# Shaping a minibinder for a cyclic nucleotide-binding domain

The target, a cyclic nucleotide-binding domain-containing protein from Chloroflexota: MIDSIFPLRESELFSGLSSGDLSSIANMCVDSRVGEGAMLFAQGHNAAWLYIVTDGLIALQTSMRAPHAGQPRSTTVALCGRGEIVGWSAMMEPFRYVLSASAWHDCRLIAIDASLLRRSLDSNPLIGFVVMQSLFQVMSRRAHQVTEALVKERQATAARMRTNTDW

The starting binder, 86 residues long: MFFLFFFSSSSSSSKNLIWAKYVVKSFKQFLKALKKAVKKMEDHVENSGDDDDDDLDFIKKAKKIIAEFEAQMPELQELVEEAEEN

A model of the two together, with the target as the first chain:
């Protein structure tokens, strides 16, 4: 249980809730720390916790296939900092992490018990909607960011083809 | 070491593609969850027997979000498919 609702109020996920509702969510939360280089959670494992980064950077990673070498390699696909959500798979079936998460720097986080949160939202559909709307905004922003990156790559490819091709 | 924020990389397009695929998968999962939440809200309104303006406004806003999801999904999927072919 955390002592203050301020980190929840400042997060992307819960900004639309009343102080009373935030206090209820705070009862499902614990402060957590992960040292630089340590794993927060592993790809494919049961997603028991949703996290909000309060300080530091979390690297989201996927394993590369190298089982014959005895050591899998990791590819970092995103970094998440203060105020950002990590482990959102805990809120959606099948409730398993789709990426690994490791601390890029020493990190402080709020860990939210995902089963308690899901049951609380199911019990109160209006509050559940507000939280899901906030999660939609997070997901939409991340989708826009990667869409923009892919569009830029397509435009760069098209420009090279026009430049290198004579008629 | 990684290629996304502090160091540029000639292979940054493959990391964007990996990330985009996971975003698409998560989008689809979230859309299913959001539709379930809307159905529960609609059932709640019917069972209460009242046309509360606040409840109807929540339902209207939720359906708008679903429409925004469904509008975004095909474009992102198309971009992912193009990136996979290149």
């Amino acid at each position: 249980m955390i002592d203050s609702i301020f980190p929840l109020r400042e997060s992307e996920l819960f900004s639309g809730l009343s102080s009373g509702d935030l206090s209820s969510i705070a009862n499902m939360c614990v402060d957590s720390r992960v040292g630089e280089g340590a794993m927060l959670f592993a790809q494919g494992h049961n997603a028991a916790w949703l996290y909000i980064v309060t300080d530091g950077l979390i690297a989201l990673q996927t394993s590369m296939r190298a089982p014959h070498a005895g050591q899998p390699r990791s590819t970092t696909v995103a970094l998440c900092g203060r105020g950002e959500i990590v482990g959102w798979s805990a809120m959606m079936e099948p409730f398993r992490y789709v990426l690994s998460a490791s601390a890029w720097h020493d990190c402080r986080l709020i860990a939210i018990d995902a089963s308690l949160l899901r049951r609380s939202l199911d019990s109160n559909p209006l509050i559940g909607f507000v939280v899901m709307q906030s999660l939609f905004q997070v997901m939409s922003r991340r989708a826009h960011q990667v869409t923009e990156a892919l569009v830029k790559e397509r435009q760069a490819t098209a420009a090279r083809m026009r430049t290198n091709t004579d008629w | 070491m990684f290629f996304l924020f502090f160091f540029s990389s000639s292979s940054s397009s493959s990391k964007n593609l990996i990330w985009a695929k996971y975003v698409v998968k998560s989008f689809k999962q979230f859309l299913k969850a959001l539709k379930k939440a809307v159905k529960k809200m609609e059932d709640h309104v019917e069972n209460s027997g009242d046309d509360d303006d606040d409840d109807l406004d929540f339902i209207k806003k939720a359906k708008k979000i679903i429409a925004e999801f469904e509008a975004q999904m095909p474009e992102l999927q198309e971009l992912v498919e193009e990136a996979e072919e290149n």

The site centres on a helical stretch of the target running from P125 to R154, with W88, M92 and the strand residues T62, T75 and V77 alongside. The binder meets it mainly with two helices. All structures and binding effects described here are inferred by computation, and none has been observed in an experiment.

Each variant makes several swaps in the running best, which at first is the starting binder. An outcome therefore belongs to the whole set of swaps.

## The central face of the binder's helices

What happens when the binder takes L34F, M41E and E68Q? The variant is predicted to be damaging. In helix 1, F34 reaches the target's F129 and M132, where leucine only grazed M132. E41 lies against the target's P125, while Q68 gives up a faint contact with F136. The binder's F6 and W19 also lose hydrophobic partners, which may outweigh the gains.

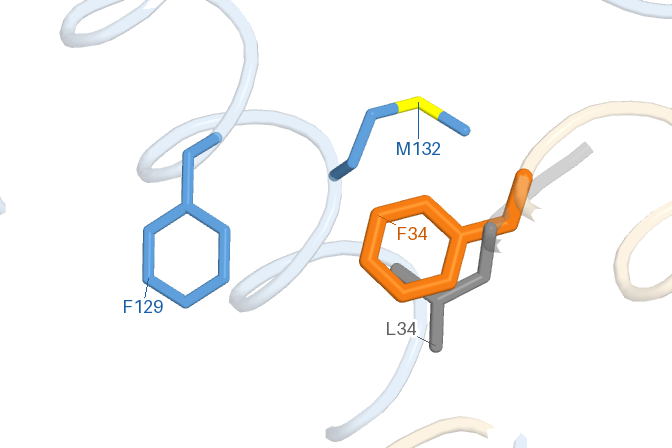
L34F beside the target's F129 and M132, with the old side chain in gray, the new one in orange and target residues in blue. Here and below, any dashes link polar atoms that lie close in one sampled model; the text counts only contacts that most of the models share.

How does the starting binder fare with F27E, F30A, L34M and L79D? This set is expected to enhance affinity greatly, and it becomes the running best. In helix 1, E27 rests on the target's F136 and M139 and hydrogen-bonds to the backbone of S140. A30 keeps three of the old ring's partners, M132, L135 and F136, and flexible M34 spans F129, M132 and Q133. In helix 2, D79 retains the target's T147 but releases L150 and V151. The binder repositions, so removing two bulky rings may let helix 1 seat better, though no swap can be credited alone.

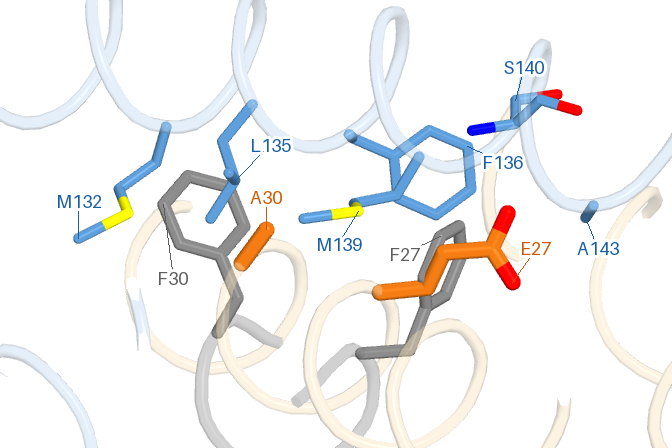
F30A and F27E near the target's M132, L135, F136, M139, S140 and A143, with the old binder laid onto the new pose.

What comes of W19Q, I66L, L76I and A83Y? The variant scores far below the running best. In helix 1, the binder's W19 covered the target's L60, V77, A78, L99, R142 and V146. Glutamine keeps only V77 and V146, and the binder sits differently. In helix 2, L66 still meets the target's F129, I76 loses A143, and Y83 adds R154. Replacing a broad aromatic surface with a smaller polar one in a largely hydrophobic hollow is the likeliest cost.

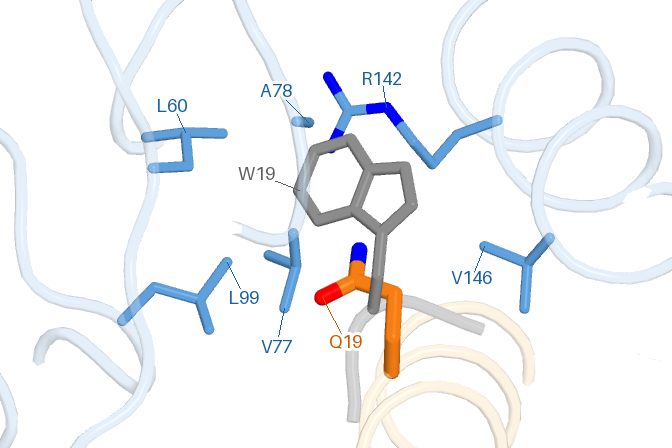
W19Q among the target's L60, V77, A78, L99, R142 and V146.

And if the swaps are Q29I, I66T and E82Q? They are predicted to be tolerated, and the running best stands. In helix 1, I29 stays against the target's M92 but cannot make glutamine's hydrogen bonds to W88 and the M91 backbone. In helix 2, T66 only brushes the target's F129, and neutral Q82 forfeits the salt bridge to R154. None of these lost contacts seems essential.

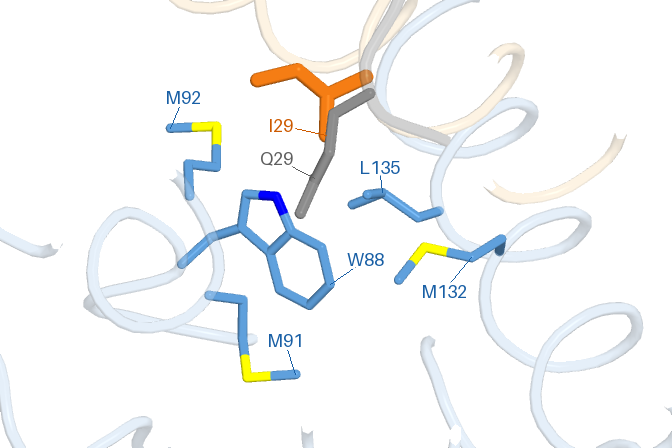
Q29I with the target's W88, M91, M92, M132 and L135.

## The edge near the target's E153 and R154

Where do S13K, E82A and A83S leave the design? They are expected to reduce affinity sharply. At the start of helix 1, K13 loses serine's hydrogen bond to the target's E153 and finds no lasting partner, despite its complementary charge. A82 drops the salt bridge to R154, while S83 still touches L150. The previous variant lost that bridge without harm, so the bridge alone is a poor explanation. Farther off, the binder's A37 and K40 lose contacts with the target's P125 and D122.

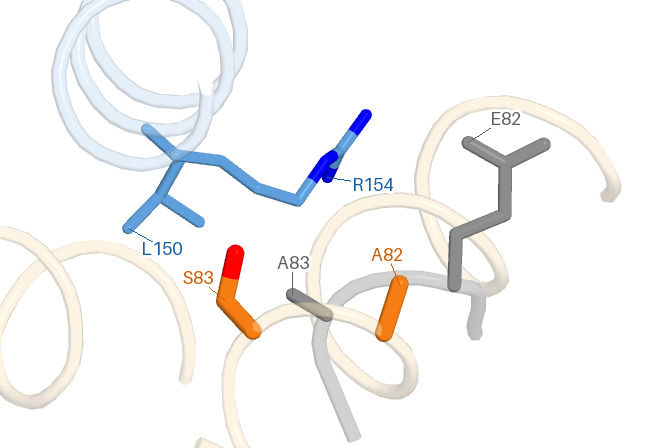
A83S and E82A beside the target's L150 and R154.

What about F3Q, S13K, F58L and E82Q? This combination scores below the running best. The binder's loop position 3 has no stable contact before or after, and K13 and Q82 again lose their links to the target's E153 and R154. In helix 2, L58 keeps the target's F129 but no longer reaches L126, and the binder moves. K13 has now appeared in two weaker variants, which makes it a suspect, though it is never tested alone.

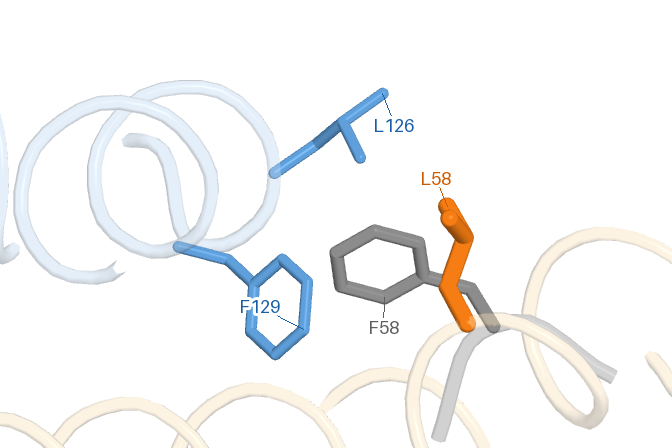
F58L by the target's L126 and F129, with the old binder superposed on the new pose.

## Along helix 1

How does the binder respond to L4I, L17V and A33Y? It scores about level with the running best, which stays in place. Loop position 4 remains out of contact, and V17 loses a faint touch on the target's L150. Where alanine met only the target's M132, Y33 also reaches L121 and G128 and hydrogen-bonds to D122 and the L121 backbone. The binder shifts, however, and its N16 loses the target's E153. Gains at one end of the helix may be offset at the other.

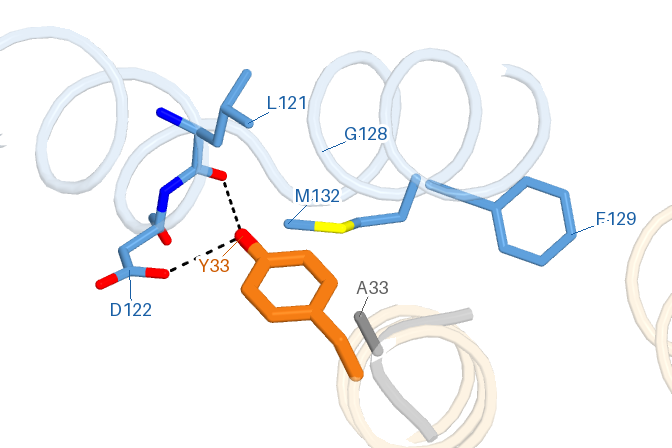
A33Y among the target's L121, D122, G128, F129 and M132.

What do four aromatic swaps, F7W, K15F, E27W and M34F, bring? Together they are predicted to be damaging. From the binder's loop, W7 newly reaches the target's V146, A149 and L150, while F15 keeps lysine's partners, T75 and V77. W27 extends to the target's A143, and F34 adds F136. Yet the binder is displaced, and its W19 loses the target's L60 and R142. Added bulk may disturb the seating of helix 1 even as it creates local contacts.

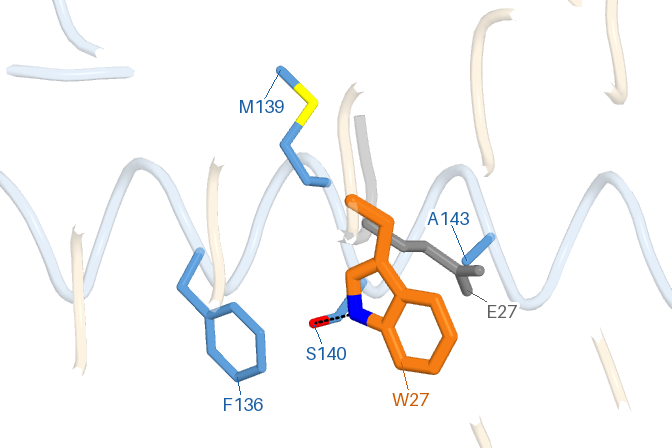
E27W against the target's F136, M139, S140 and A143, with the old binder overlaid on the new pose.

What follows from N16V, S26A, M41L and A83Q? Affinity is expected to stay about the same, and the swaps are not kept. V16 holds the target's L150 but loses V146 and the hydrogen bond to E153. A26 fits against M92 and M139 as serine did, suggesting that small size matters more here than the hydroxyl. L41 adds the target's L126 to P125, and Q83 remains on L150.

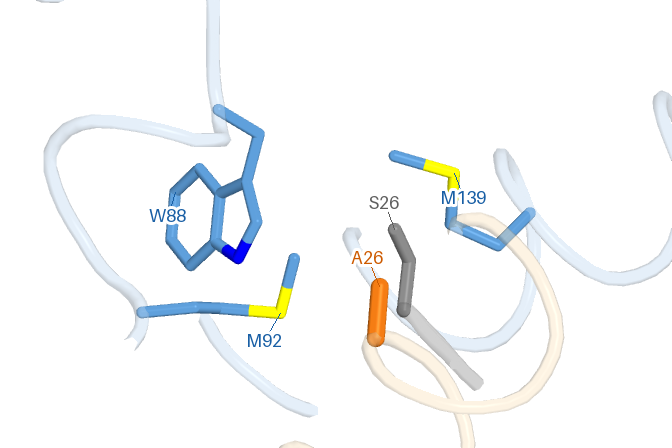
S26A near the target's W88, M92 and M139.

Next, what of S12R, M34L and F69M? The prediction is that they are severely damaging. In the binder's loop, R12 loses a glancing contact with the target's E153. L34 has the same partners as methionine, but nearby the binder's A30 and A33 lose the target's L135 and M132. In helix 2, M69 keeps only the target's F136, where the ring also covered Q133 and Q137. Branched leucine may fit less well, or the lost ring may matter; this variant cannot separate the two.

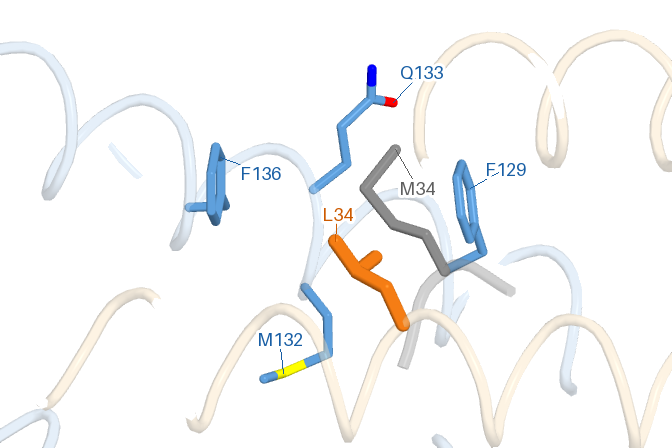
M34L with the target's F129, M132, Q133 and F136.

## The target's strands and the flanking contacts

How do K15E, A37S and P74K compare? The set is predicted to be advantageous and is carried forward as the running best. The binder's K15 lay along the target's T75 and V77, whereas E15 lies against T62 and M64 and hydrogen-bonds to T75. A carboxylate is a good acceptor for a threonine hydroxyl, which may help secure this end of helix 1. The binder's I18 also gains the target's M64, and W19 gains W88. S37 keeps alanine's contacts with P125 and F129. Position 74 has no stable target contact, but removing proline could steady helix 2.

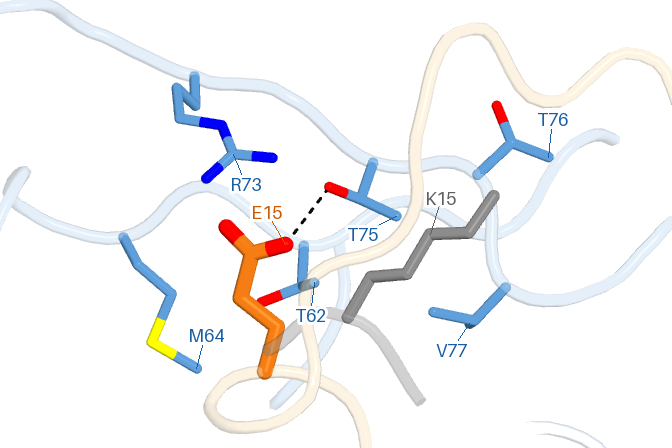
K15E beside the target's T62, M64, R73, T75, T76 and V77.

What changes with S13E, V23I and M41L? The predicted effect is roughly neutral, so the running best remains. E13 loses the hydrogen bond to the target's E153, which suggests that losing this bond does not by itself explain the K13 variants. I23 keeps valine's contacts with the target's W88, M139 and A143 and adds R142, while L41 again adds L126. The binder adjusts its position, with no evident benefit from these contacts.

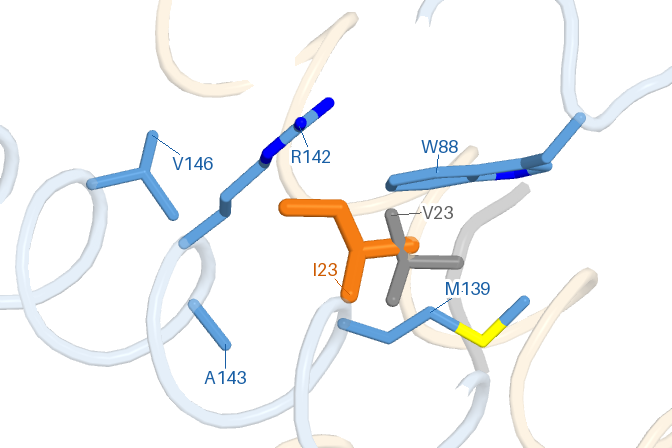
V23I among the target's W88, M139, R142, A143 and V146.

What is the effect of F7L, Y22Q and F69H? These swaps are predicted to be tolerated, without displacing the running best. Loop position 7 makes no lasting contact either way. Q22 surrenders tyrosine's contacts with the target's W88 and V98 and its hydrogen bond to S89, at surprisingly little apparent cost. H69 preserves contact with the target's Q133, F136 and Q137. Together with the M69 variant, this hints that a flat ring suits the position, even a polar one.

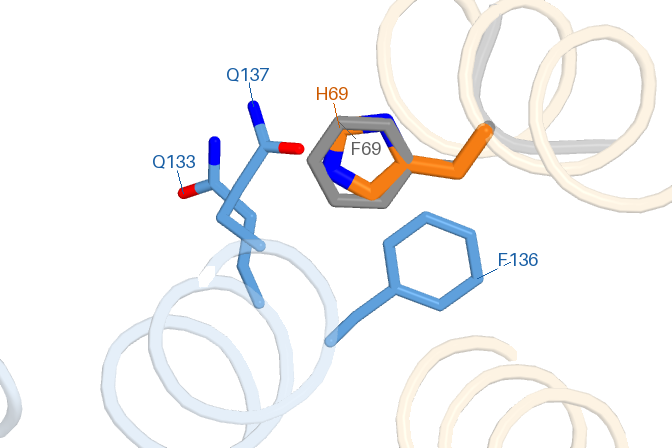
F69H against the target's Q133, F136 and Q137.

How does the design take F6Y, K36Y and I65H? Affinity is expected to fall. The binder's loop residue 6 only skims the target's strand, before and after. In helix 1, uncharged Y36 cannot keep lysine's salt bridge to the target's D122. In helix 2, H65 scarcely meets the target's F129 and Q133, against which isoleucine sat closely. The lost charge pair and the looser hydrophobic fit are both plausible causes.

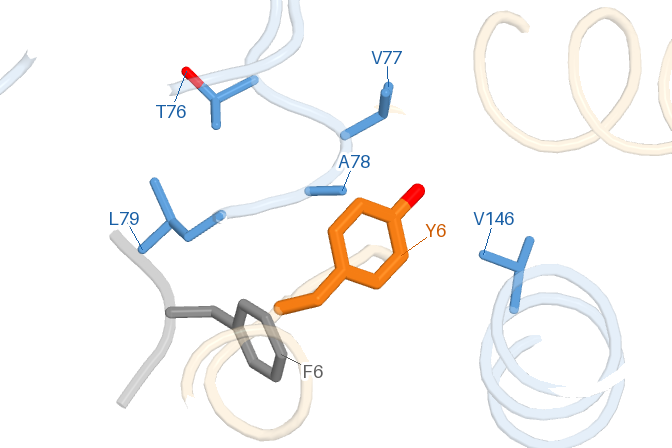
F6Y near the target's T76, V77, A78, L79 and V146.

And what results from S26N, K40R and F58L? The variant scores far below the running best. Larger, polar N26 makes only faint contact with the target's M92 and M139, where serine and alanine both nestled. R40 keeps the salt bridge to the target's D122 but loses the backbone hydrogen bond and the contact with P125. L58 touches P125, L126 and F129, so lost contacts there are not the explanation. The binder shifts, and its S13 and N16 lose partners, perhaps because N26 does not fit its narrow space.

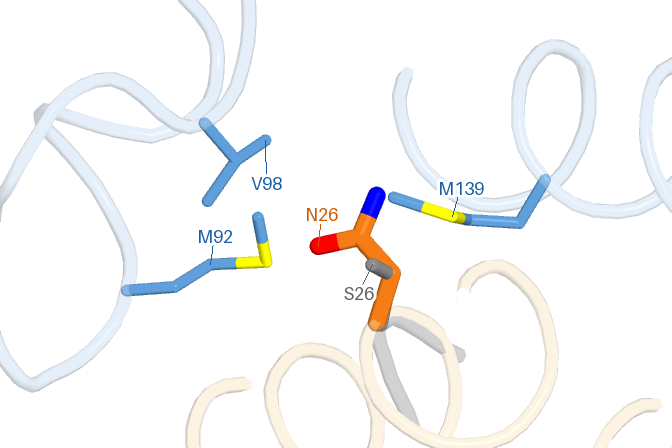
S26N by the target's M92, V98 and M139, with the old binder laid onto the new pose.

## The interface as a whole

The best design overall carries F27E, F30A, L34M and L79D together with K15E, A37S and P74K. It scores far above the starting binder, and its interface is predicted with confidence.

Its sequence: MFFLFFFSSSSSSSENLIWAKYVVKSEKQALKAMKKSVKKMEDHVENSGDDDDDDLDFIKKAKKIIAEFEAQMKELQEDVEEAEEN

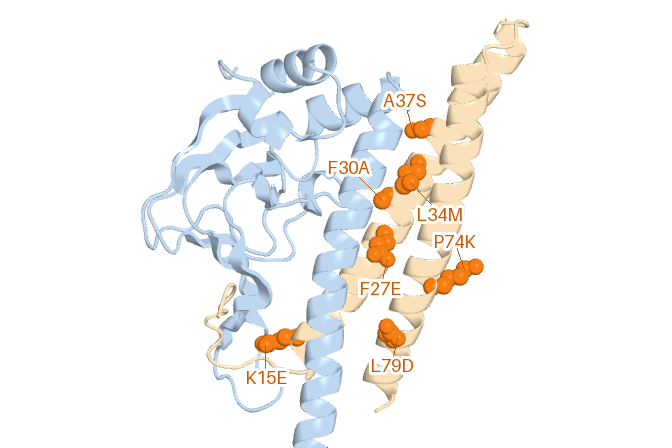
The final complex, with the target in pale blue, the binder in pale orange and side chains that differ from the start as orange spheres.

Because the swaps came in groups, the preferences at single positions are inferences. On helix 1, the predictions favor a large aromatic at 19, against the target's W88, V98, L99 and V146, and an aliphatic side chain at 23. They favor small residues at 26 and 30, and glutamate over a large ring at 27, facing the target's M92, F136 and M139. Methionine at 34 suits the target's F129, M132 and Q133, and every variant that exchanges it scores lower.

At the edges, the predictions favor glutamate at 15 beside the target's T75, and lysines at 36 and 40 near D122. On helix 2, they favor F58 and I65 around the target's F129, and a ring at 69 over F136. Binder positions 16, 22, 29 and 41 appear more forgiving, and the salt bridge to the target's R154 seems dispensable.

The predictions argue against a smaller polar residue at 19, asparagine at 26, lysine at 13 and several added rings along helix 1. Above all, they favor side chains that let this helix settle along the target's hydrophobic face over those that merely reach more residues.